The site on this target, a rhodanese-related sulfurtransferase from Bacteria, poses a mixed chemical problem. Greasy and aromatic surface (Leu32, Trp38, Leu65, Trp74, Val76, Ala87) lies among acids (Asp33, Asp64, Glu85) and bases (Arg40, Arg55, Lys80), with polar serines at 62 and 63. A binder has to cover the nonpolar parts without stranding charges beside them. The binder here was a nanobody, numbered sequentially along the chain. Structures and outcomes alike were computed, not measured: each verdict on binding reflects how a structure prediction model judged the interface.

Target: MTDDNLSWLSRWYLAQCDGDWEHSHGVTIGTLDNPGWWLRIDLSGTPMEGRAFARVEHGEPSSDLDEWQLTGSWWVAQVKGGTFEVACGPLDLVAAVGVFRRWVATLA

Starting nanobody, the first running best: EVQLVESGGGLVQAGGSLRLSCAASGSIANMLEVGWYRQAPGKQRVVVASITGEVLTRYSNSVKGRFTISRDNAKNTVYLQMNSLKPEDTAVYYCWLKNVLKNEYWGQGTQVTVSS

Folding the sequences together gives this model.
């Protein structure tokens, strides 16, 4: 397997671009205040719009916000308001993208 | 520019409850993170609770199970419900927001004092 999840996400994003969608919608990735990542994907106008998504939780995010340190792997994903969101640990971005990728694969 | 005004602080006996509110002058719906910090006398300002996007709510270990953060995007307001208060919770509490461009906004703070 030569297709990693970030390369896949890049191609998924390009597939949504039709000269219009990409001007109002897209993918946002950022870092959290405590170590971790946040990924947000606008589903409007994509095949995933309106599809059911069961909230996904893996691992336990550090609950000690005043002494945050690297802990085990974790991610939490939800769809709300037409947006897919996932938050994850500092080493978990690829796995977090994998949550979205697996959901998209349910179309096939 | 977003301005933040905290309210709801005060003096309370141990075991009591307070609810803090943080009214924002603009929309909070697109904020990456919203939260509360506190600063006890002589100590560094530390995070108490946060909400990331619409997906994750987290607490410091010292308040977990006693405090509940929430937000109401229609009212542009963030809340902190504080139950089972302890003298160790005495601090100035600050509302905090961060947008996707990493701009941070802080309130002026509201004093919470918990007597034994």
């Amino acid at each position: 397997m030569t297709d990693d999840n970030l390369s896949w996400l890049s191609r998924w994003y390009l597939a949504q671009c039709d000269g219009d969608w990409e001007h109002s919608h897209g993918v946002t990735i950022g870092t959290l205040d405590n170590p971790g990542w946040w990924l947000r994907i606008d589903l409007s106008g994509t095949p995933m719009e309106g599809r059911a998504f069961a909230r996904v939780e893996h691992g336990e995010p550090s609950s000690d916000l005043d002494e945050w340190q690297l802990t085990g792997s974790w991610w939490v994903a939800q769809v709300k308001g037409g947006t897919f969101e996932v938050a994850c640990g500092p080493l978990d971005l690829v796995a977090a993208v994998g949550v979205f990728r697996r959901w998209v694969a349910t179309l096939a | 520019e977003v301005q933040l005004v905290e309210s709801g602080g005060g003096l309370v006996q141990a075991g009591g409850s307070l609810r803090l509110s943080c009214a924002a002058s603009g929309s909070i719906a697109n904020m990456l993170e919203v939260g509360w910090y506190r600063q006890a006398p002589g100590k560094q300002r530390v995070v108490v609770a946060s909400i990331t996007g619409e997906v994750l709510t987290r607490y410091s270990n010292s308040v977990k199970g006693r405090f509940t953060i929430s937000r109401d995007n229609a009212k542009n307001t963030v809340y902190l419900q504080m139950n089972s208060l302890k003298p160790e919770d005495t601090a100035v509490y600050y509302c905090w927001l961060k947008n996707v461009l990493k701009n941070e906004y802080w309130g002026q703070g509201t004093q919470v004092t918990v007597s034994s």

The first mutant carried Glu54→Gln in CDR2. In silico, its affinity declined relative to the running best. Glu54 had formed a salt bridge with target Lys80, while its backbone hydrogen-bonded to target Glu85. Gln54 could not be placed with confidence. Glutamine is neutral, so loss of the charge pairing with Lys80 probably contributed. Glu54 stayed.

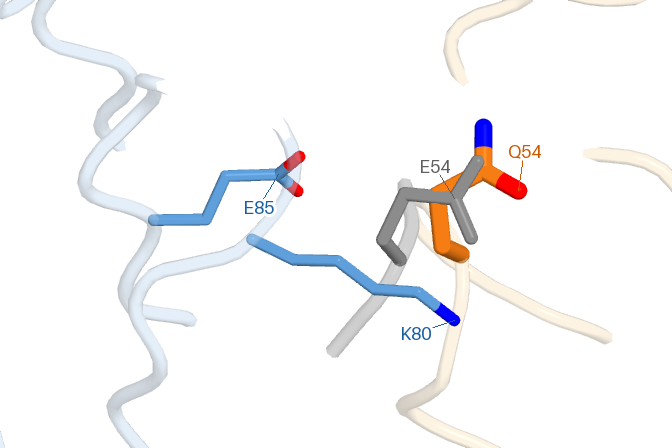
Glu54→Gln laid onto the earlier design's pose, with the old side chain gray, the new one orange, and target residues Lys80 and Glu85 blue. Throughout, dashed lines are the polar contacts of just the one model drawn; the discussion ignores those that don't recur across predictions.

The next mutant paired Leu32→Val in CDR1 with Val55→Ala in CDR2. When the two were modelled together, the complex with the target was destabilized. Binder Leu32 had packed against target Trp38; Val55 had lain against Val76, Ala77 and Glu85, with a backbone hydrogen bond to Arg55. Neither new residue had a reliable modelled position. Both substitutions shortened a nonpolar side chain, which may have cost packing, but the pair cannot say which mattered more. Neither was kept.

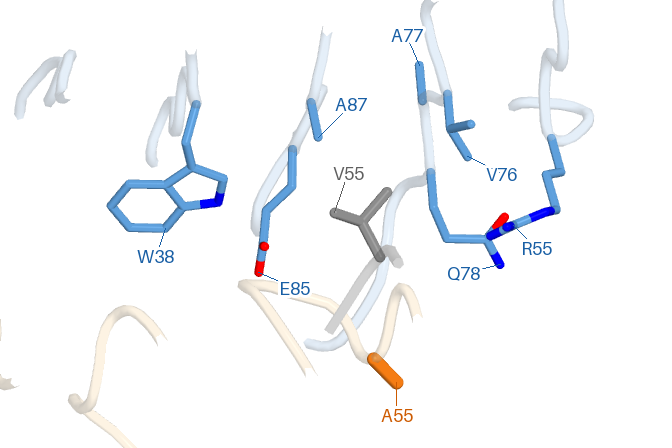
Val55→Ala laid onto the earlier design's pose, near target residues Trp38, Arg55, Val76, Ala77 and Glu85.

Position 55 then went the other way in size: Val55→Trp, together with Glu33→Tyr in CDR1. The outcome of this pair was a predicted loss of binding to the target. Glu33 had packed on target Leu32 and Asp33, and its side chain had hydrogen-bonded to the backbone of Asp33, despite the like charge. The new contacts were too uncertain to read. Tryptophan is much bulkier than valine and may not have fitted the same patch, though Tyr33 could equally have been at fault. The running best was unchanged.

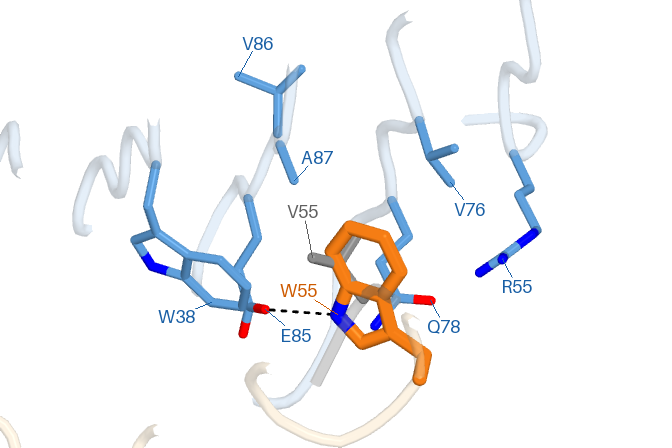
Val55→Trp beside target residues Trp38, Arg55, Val76, Glu85 and Ala87.

Two CDR2 substitutions followed, Thr52→Ile and Arg58→Lys. The predicted grip of this mutant on the target loosened. Thr52 had packed on target Leu32 and Trp38, and Arg58 had packed on Leu65 while its side chain hydrogen-bonded to the backbone of Ser62. The model gave no trustworthy placement for either replacement. Lysine keeps arginine's positive charge, so a change of net charge does not explain the result. Both substitutions were dropped.

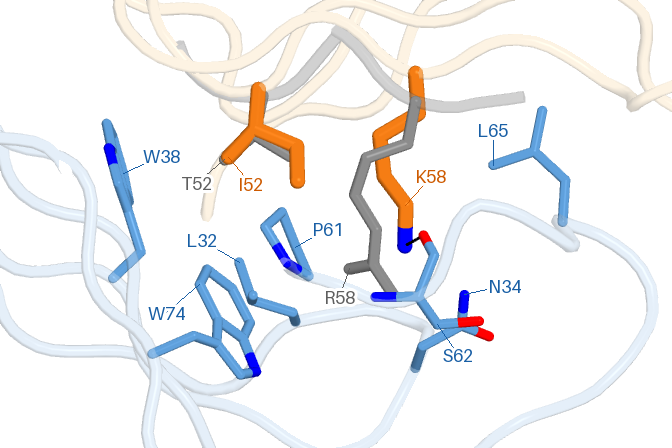
Arg58→Lys and Thr52→Ile, with target residues Leu32, Trp38, Ser62 and Leu65 among those drawn.

Glu33→Lys came next, joined to Val55→Ile. In silico, the double mutant's affinity declined relative to the running best. The first substitution reversed the charge facing target Asp33; the second made a small enlargement against Val76 and Ala77. Opposite charges at 33 might have been expected to help, and isoleucine is still nonpolar. With no dependable contacts for Lys33 or Ile55, the loss went unexplained. Glu33 and Val55 remained.

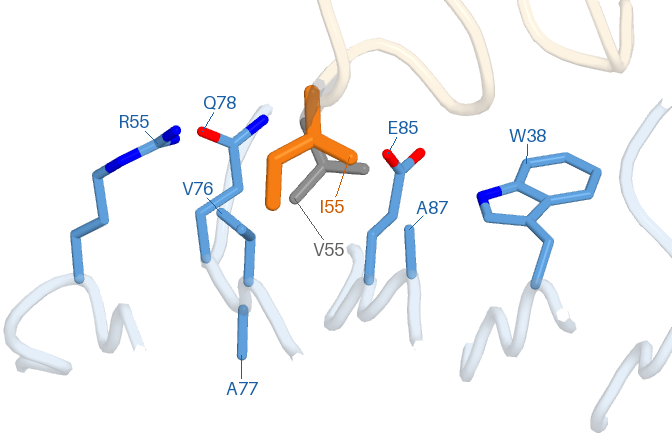
Val55→Ile near target residues Trp38, Arg55, Val76, Ala77 and Glu85.

Another CDR2 pair joined Glu54→Asp to Val55→Gly. When it was modelled, the complex with the target was strongly destabilized. Aspartate keeps the negative charge that Glu54 had offered to target Lys80, but is shorter. Glycine has no side chain to pack against Val76 and Ala77, a likely part of the loss, although the two effects were not separated. Neither residue's new contacts could be assigned. The running best stood.

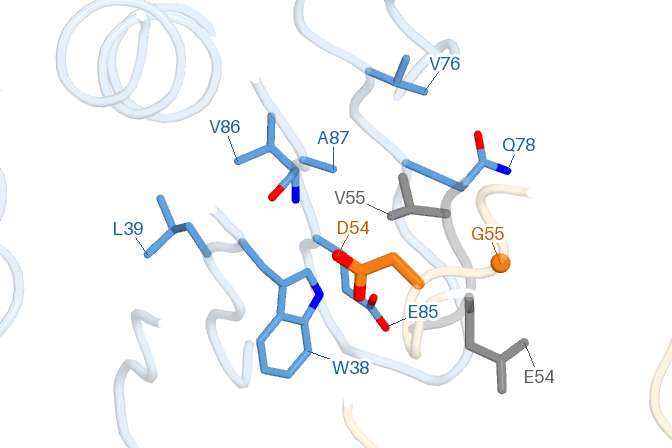
Val55→Gly and Glu54→Asp laid onto the earlier design's pose, with target residues Trp38, Val76, Glu85 and Ala87 among those drawn.

The next mutant combined Glu33→Asp in CDR1 with Lys102→Asn in CDR3. The outcome was a predicted loss of binding to the target. Lys102 had hydrogen-bonded to target Thr31, including its backbone, and Glu33 had reached the backbone of target Asp33. Both replacements were shorter and may have fallen short of those partners, but neither was positioned with confidence. Both original residues were retained.

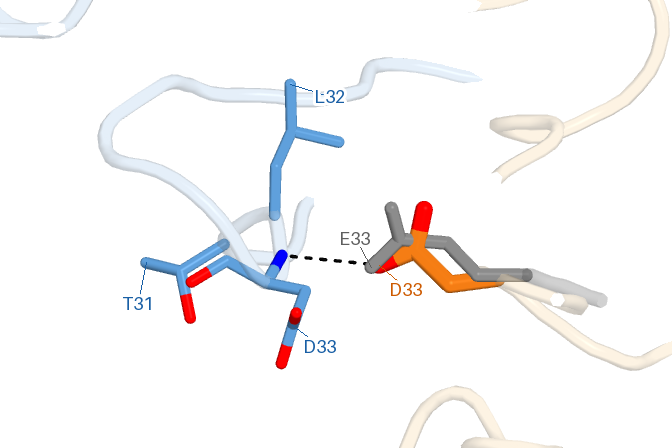
Glu33→Asp beside target residues Thr31, Leu32 and Asp33.

Leu56→Val was then tried alone in CDR2. The predicted grip of this mutant on the target loosened greatly. Leu56 had packed against target Trp74 and Ala87. Valine is also nonpolar but smaller, so it probably filled that contact less well; its own contacts were not clear enough to confirm this. Leu56 was kept.

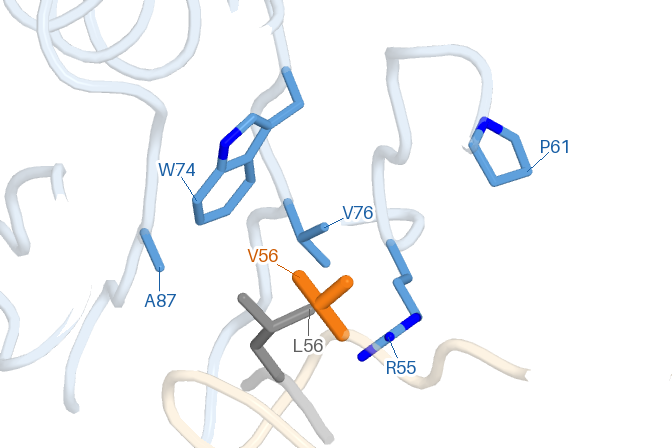
Leu56→Val near target residues Trp74, Val76 and Ala87.

Arg58→Lys returned, now with Lys98→Gln in CDR3. In silico, the pair's affinity declined relative to the running best. Lys98 had formed a salt bridge with target Asp33, which neutral glutamine cannot make. That may have added to the loss, but the change at 58 came with it, and neither new side chain had a firm modelled position. Both were discarded.

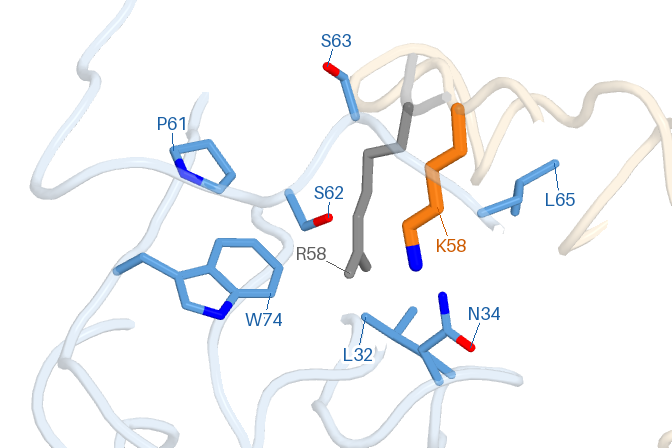
Arg58→Lys with target residues Ser62, Ser63, Leu65 and Trp74 among those drawn.

Glu33→Lys also reappeared, this time with Ser50→Asn in CDR2. When both were modelled, the complex with the target was destabilized. Ser50 had made only marginal contact with target Leu65, and asparagine put a larger polar group near that nonpolar residue, a plausible mismatch. No confident contacts emerged for Lys33 or Asn50, so the cause could not be assigned to either. The running best did not change.

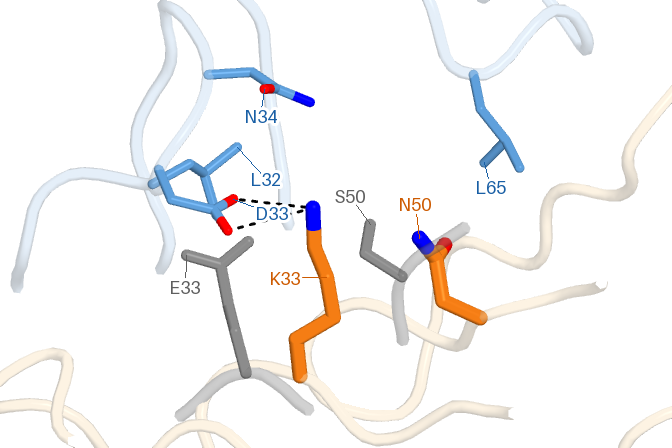
Glu33→Lys and Ser50→Asn near target residues Leu32, Asp33, Asn34 and Leu65.

Arg58→Lys was now modelled by itself. The outcome was a predicted loss of binding to the target. This isolated the substitution: in this background, lysine was a poor stand-in for arginine even without a companion change. Positive charge alone was evidently not enough. Lysine may not have recovered arginine's contacts with Ser62 and Leu65, but its placement was too doubtful to tell. Arg58 remained.

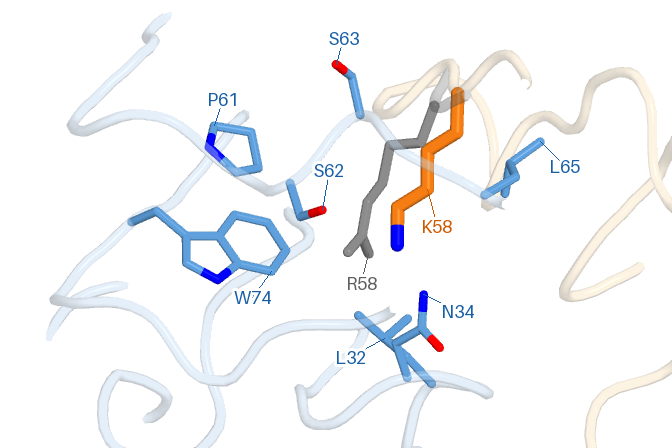
Arg58→Lys, modelled alone, beside target residues Ser62, Ser63, Leu65 and Trp74.

Leu32→Lys in CDR1 was combined with Thr52→Ile in CDR2. The predicted grip of the double mutant on the target loosened. Both original residues had packed on target Trp38. Lysine brought a charge to that nonpolar contact, a likely liability, while the share owed to Ile52 stayed unknown. Neither new residue settled into a confident pose. Both were left out.

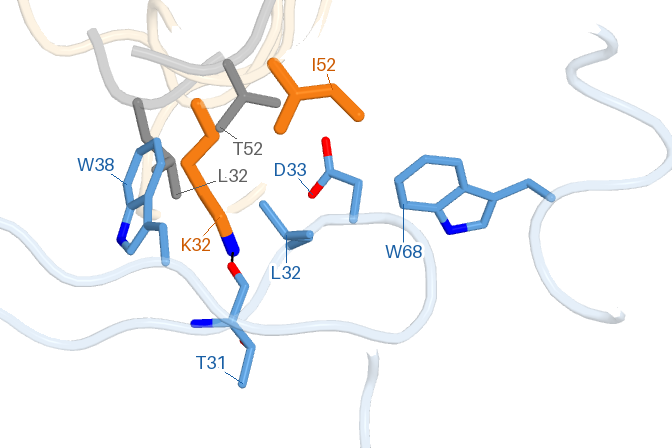
Leu32→Lys and Thr52→Ile near target residues Leu32, Asp33 and Trp38.

The next mutant held two CDR2 substitutions, Ser50→Val and Thr57→Ser. In silico, its affinity improved over the running best. Val50 packed on target Leu65, where Ser50 had made only marginal contact; a nonpolar side chain suits that leucine. Position 57 had no steady target contact before or after, so its share is unknown. Elsewhere, Lys102 gained a salt bridge with target Asp33, while Glu33 lost its contacts with Asp33 and Arg58 its hydrogen bond to Ser62. Both substitutions were carried forward.

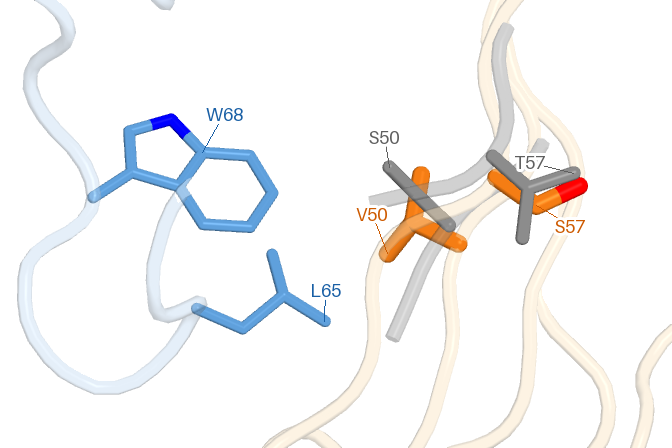
Ser50→Val and Thr57→Ser, with target residues Leu65 and Trp68.

On that new background came Val50→Ile and Arg58→Tyr. When they were modelled, the complex with the target was strongly destabilized. Ile50 packed on target Trp68 instead of Leu65. Tyr58 gained a hydrogen bond to Asn34 and packed on Ser62, Ser63, Leu65 and Trp68, whereas Arg58 had packed on Leu65 alone. Val55 lost its packing on Val76, but the longer contact list at 58 leaves the size of the predicted loss unexplained. Val50 and Arg58 were kept.

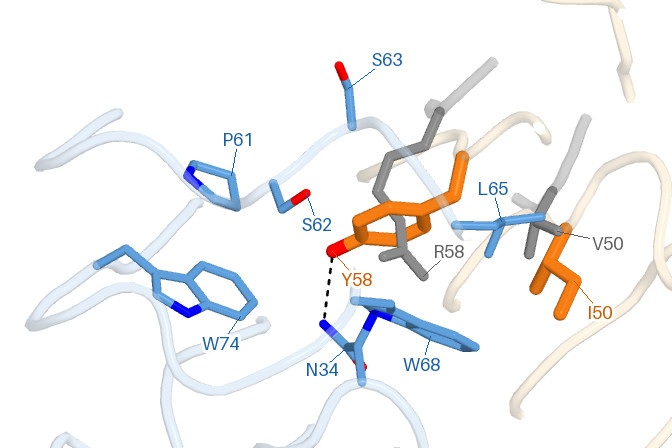
Arg58→Tyr and Val50→Ile beside target residues Asn34, Ser62, Ser63, Leu65 and Trp68.

Arg58→Ile was tested alone on the same background. The outcome was a predicted gain in binding to the target. Arg58 had packed only on target Leu65; Ile58 packed on Ser62, Leu65 and Trp68, and its nonpolar side chain plausibly suited the last two. Glu33 regained its contacts with target Leu32 and Asp33, although Val50 lost its packing on Leu65. Ile58 joined Val50 and Ser57 in the running best.

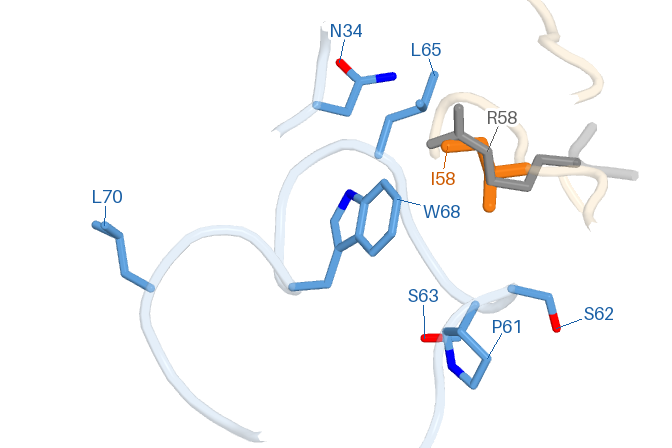
Arg58→Ile near target residues Ser62, Ser63, Leu65 and Trp68.

The last mutant combined Val34→Ala in CDR1 with Ile58→Arg, restoring the original residue at 58. Its predicted grip on the target tightened. Arg58 now formed a salt bridge with target Asp33 and packed on Asn34, Ser63 and Leu65, a pairing of opposite charges that probably helped. Val50 recovered its packing on Leu65, while Glu33 again lost its favorable contacts with Asp33. Position 34 touched nothing steadily before or after. Even so, this mutant differs from the earlier Val50/Ser57 design only by Ala34, and ranked above it by way of the Ile58 design. That points to a predicted benefit from Ala34 that its direct contacts do not explain. Both substitutions were carried forward.

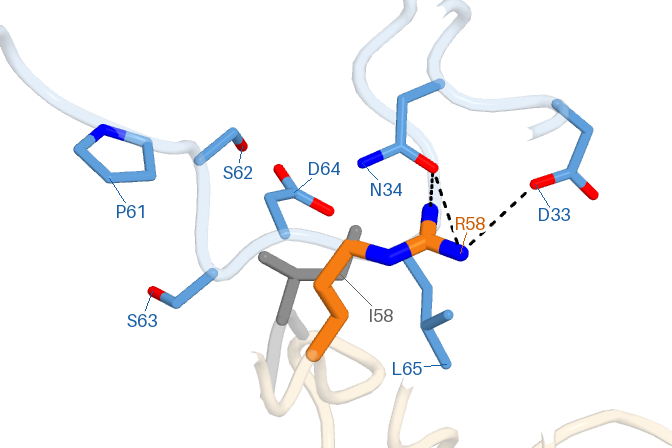
Ile58→Arg beside target residues Asp33, Asn34, Ser63 and Leu65.

This was the best design overall, predicted to bind far better than the start, with a confidently modelled interface. It differs from the start by Val34→Ala, Ser50→Val and Thr57→Ser.

Final nanobody: EVQLVESGGGLVQAGGSLRLSCAASGSIANMLEAGWYRQAPGKQRVVVAVITGEVLSRYSNSVKGRFTISRDNAKNTVYLQMNSLKPEDTAVYYCWLKNVLKNEYWGQGTQVTVSS

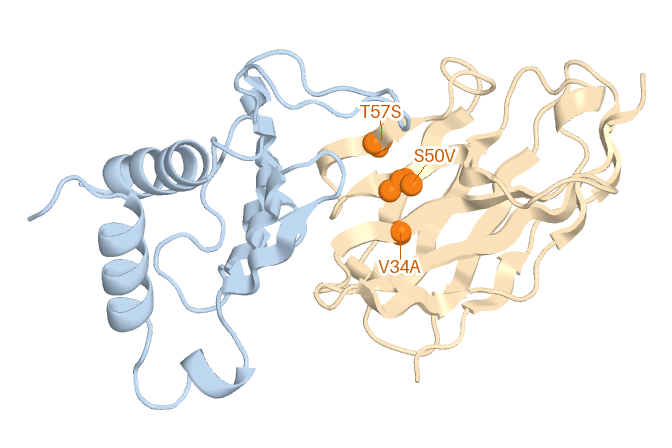
The whole final complex, target pale blue and binder pale orange, with the side chains that differ from the start as orange spheres.

What this target wants from a binder, as far as the predictions show, is a well-sized nonpolar CDR2 surface with charges placed opposite their partners. Leu56, against Trp74, Val76 and Ala87, is the clearest case: trimming it to valine alone was predicted to be very costly. Val55 is favored beside Val76 and Ala77; smaller and larger replacements all accompanied losses, but always with a second change. At 50, valine is favored facing Leu65, though it arrived with Ser57; asparagine and isoleucine fared worse in pairs.

Glu54 should keep its negative charge for Lys80, since neutral glutamine alone was predicted to weaken binding; shortening it to aspartate was tested only beside Val55→Gly. Position 58 depends on its surroundings. Lysine failed alone in the starting background, isoleucine helped once Val50 and Ser57 were present, and arginine returned in the best design, reaching Asp33. Leu32 and Thr52 are best left facing Trp38, and Lys102 near Thr31, although their replacements were never isolated. Glu33 is less clear: every substitution there accompanied a loss, yet its favorable contacts came and went among the better designs. The predictions advise against trimming the nonpolar contacts, putting charge against Trp38, or trusting a longer contact list by itself, as Tyr58 showed.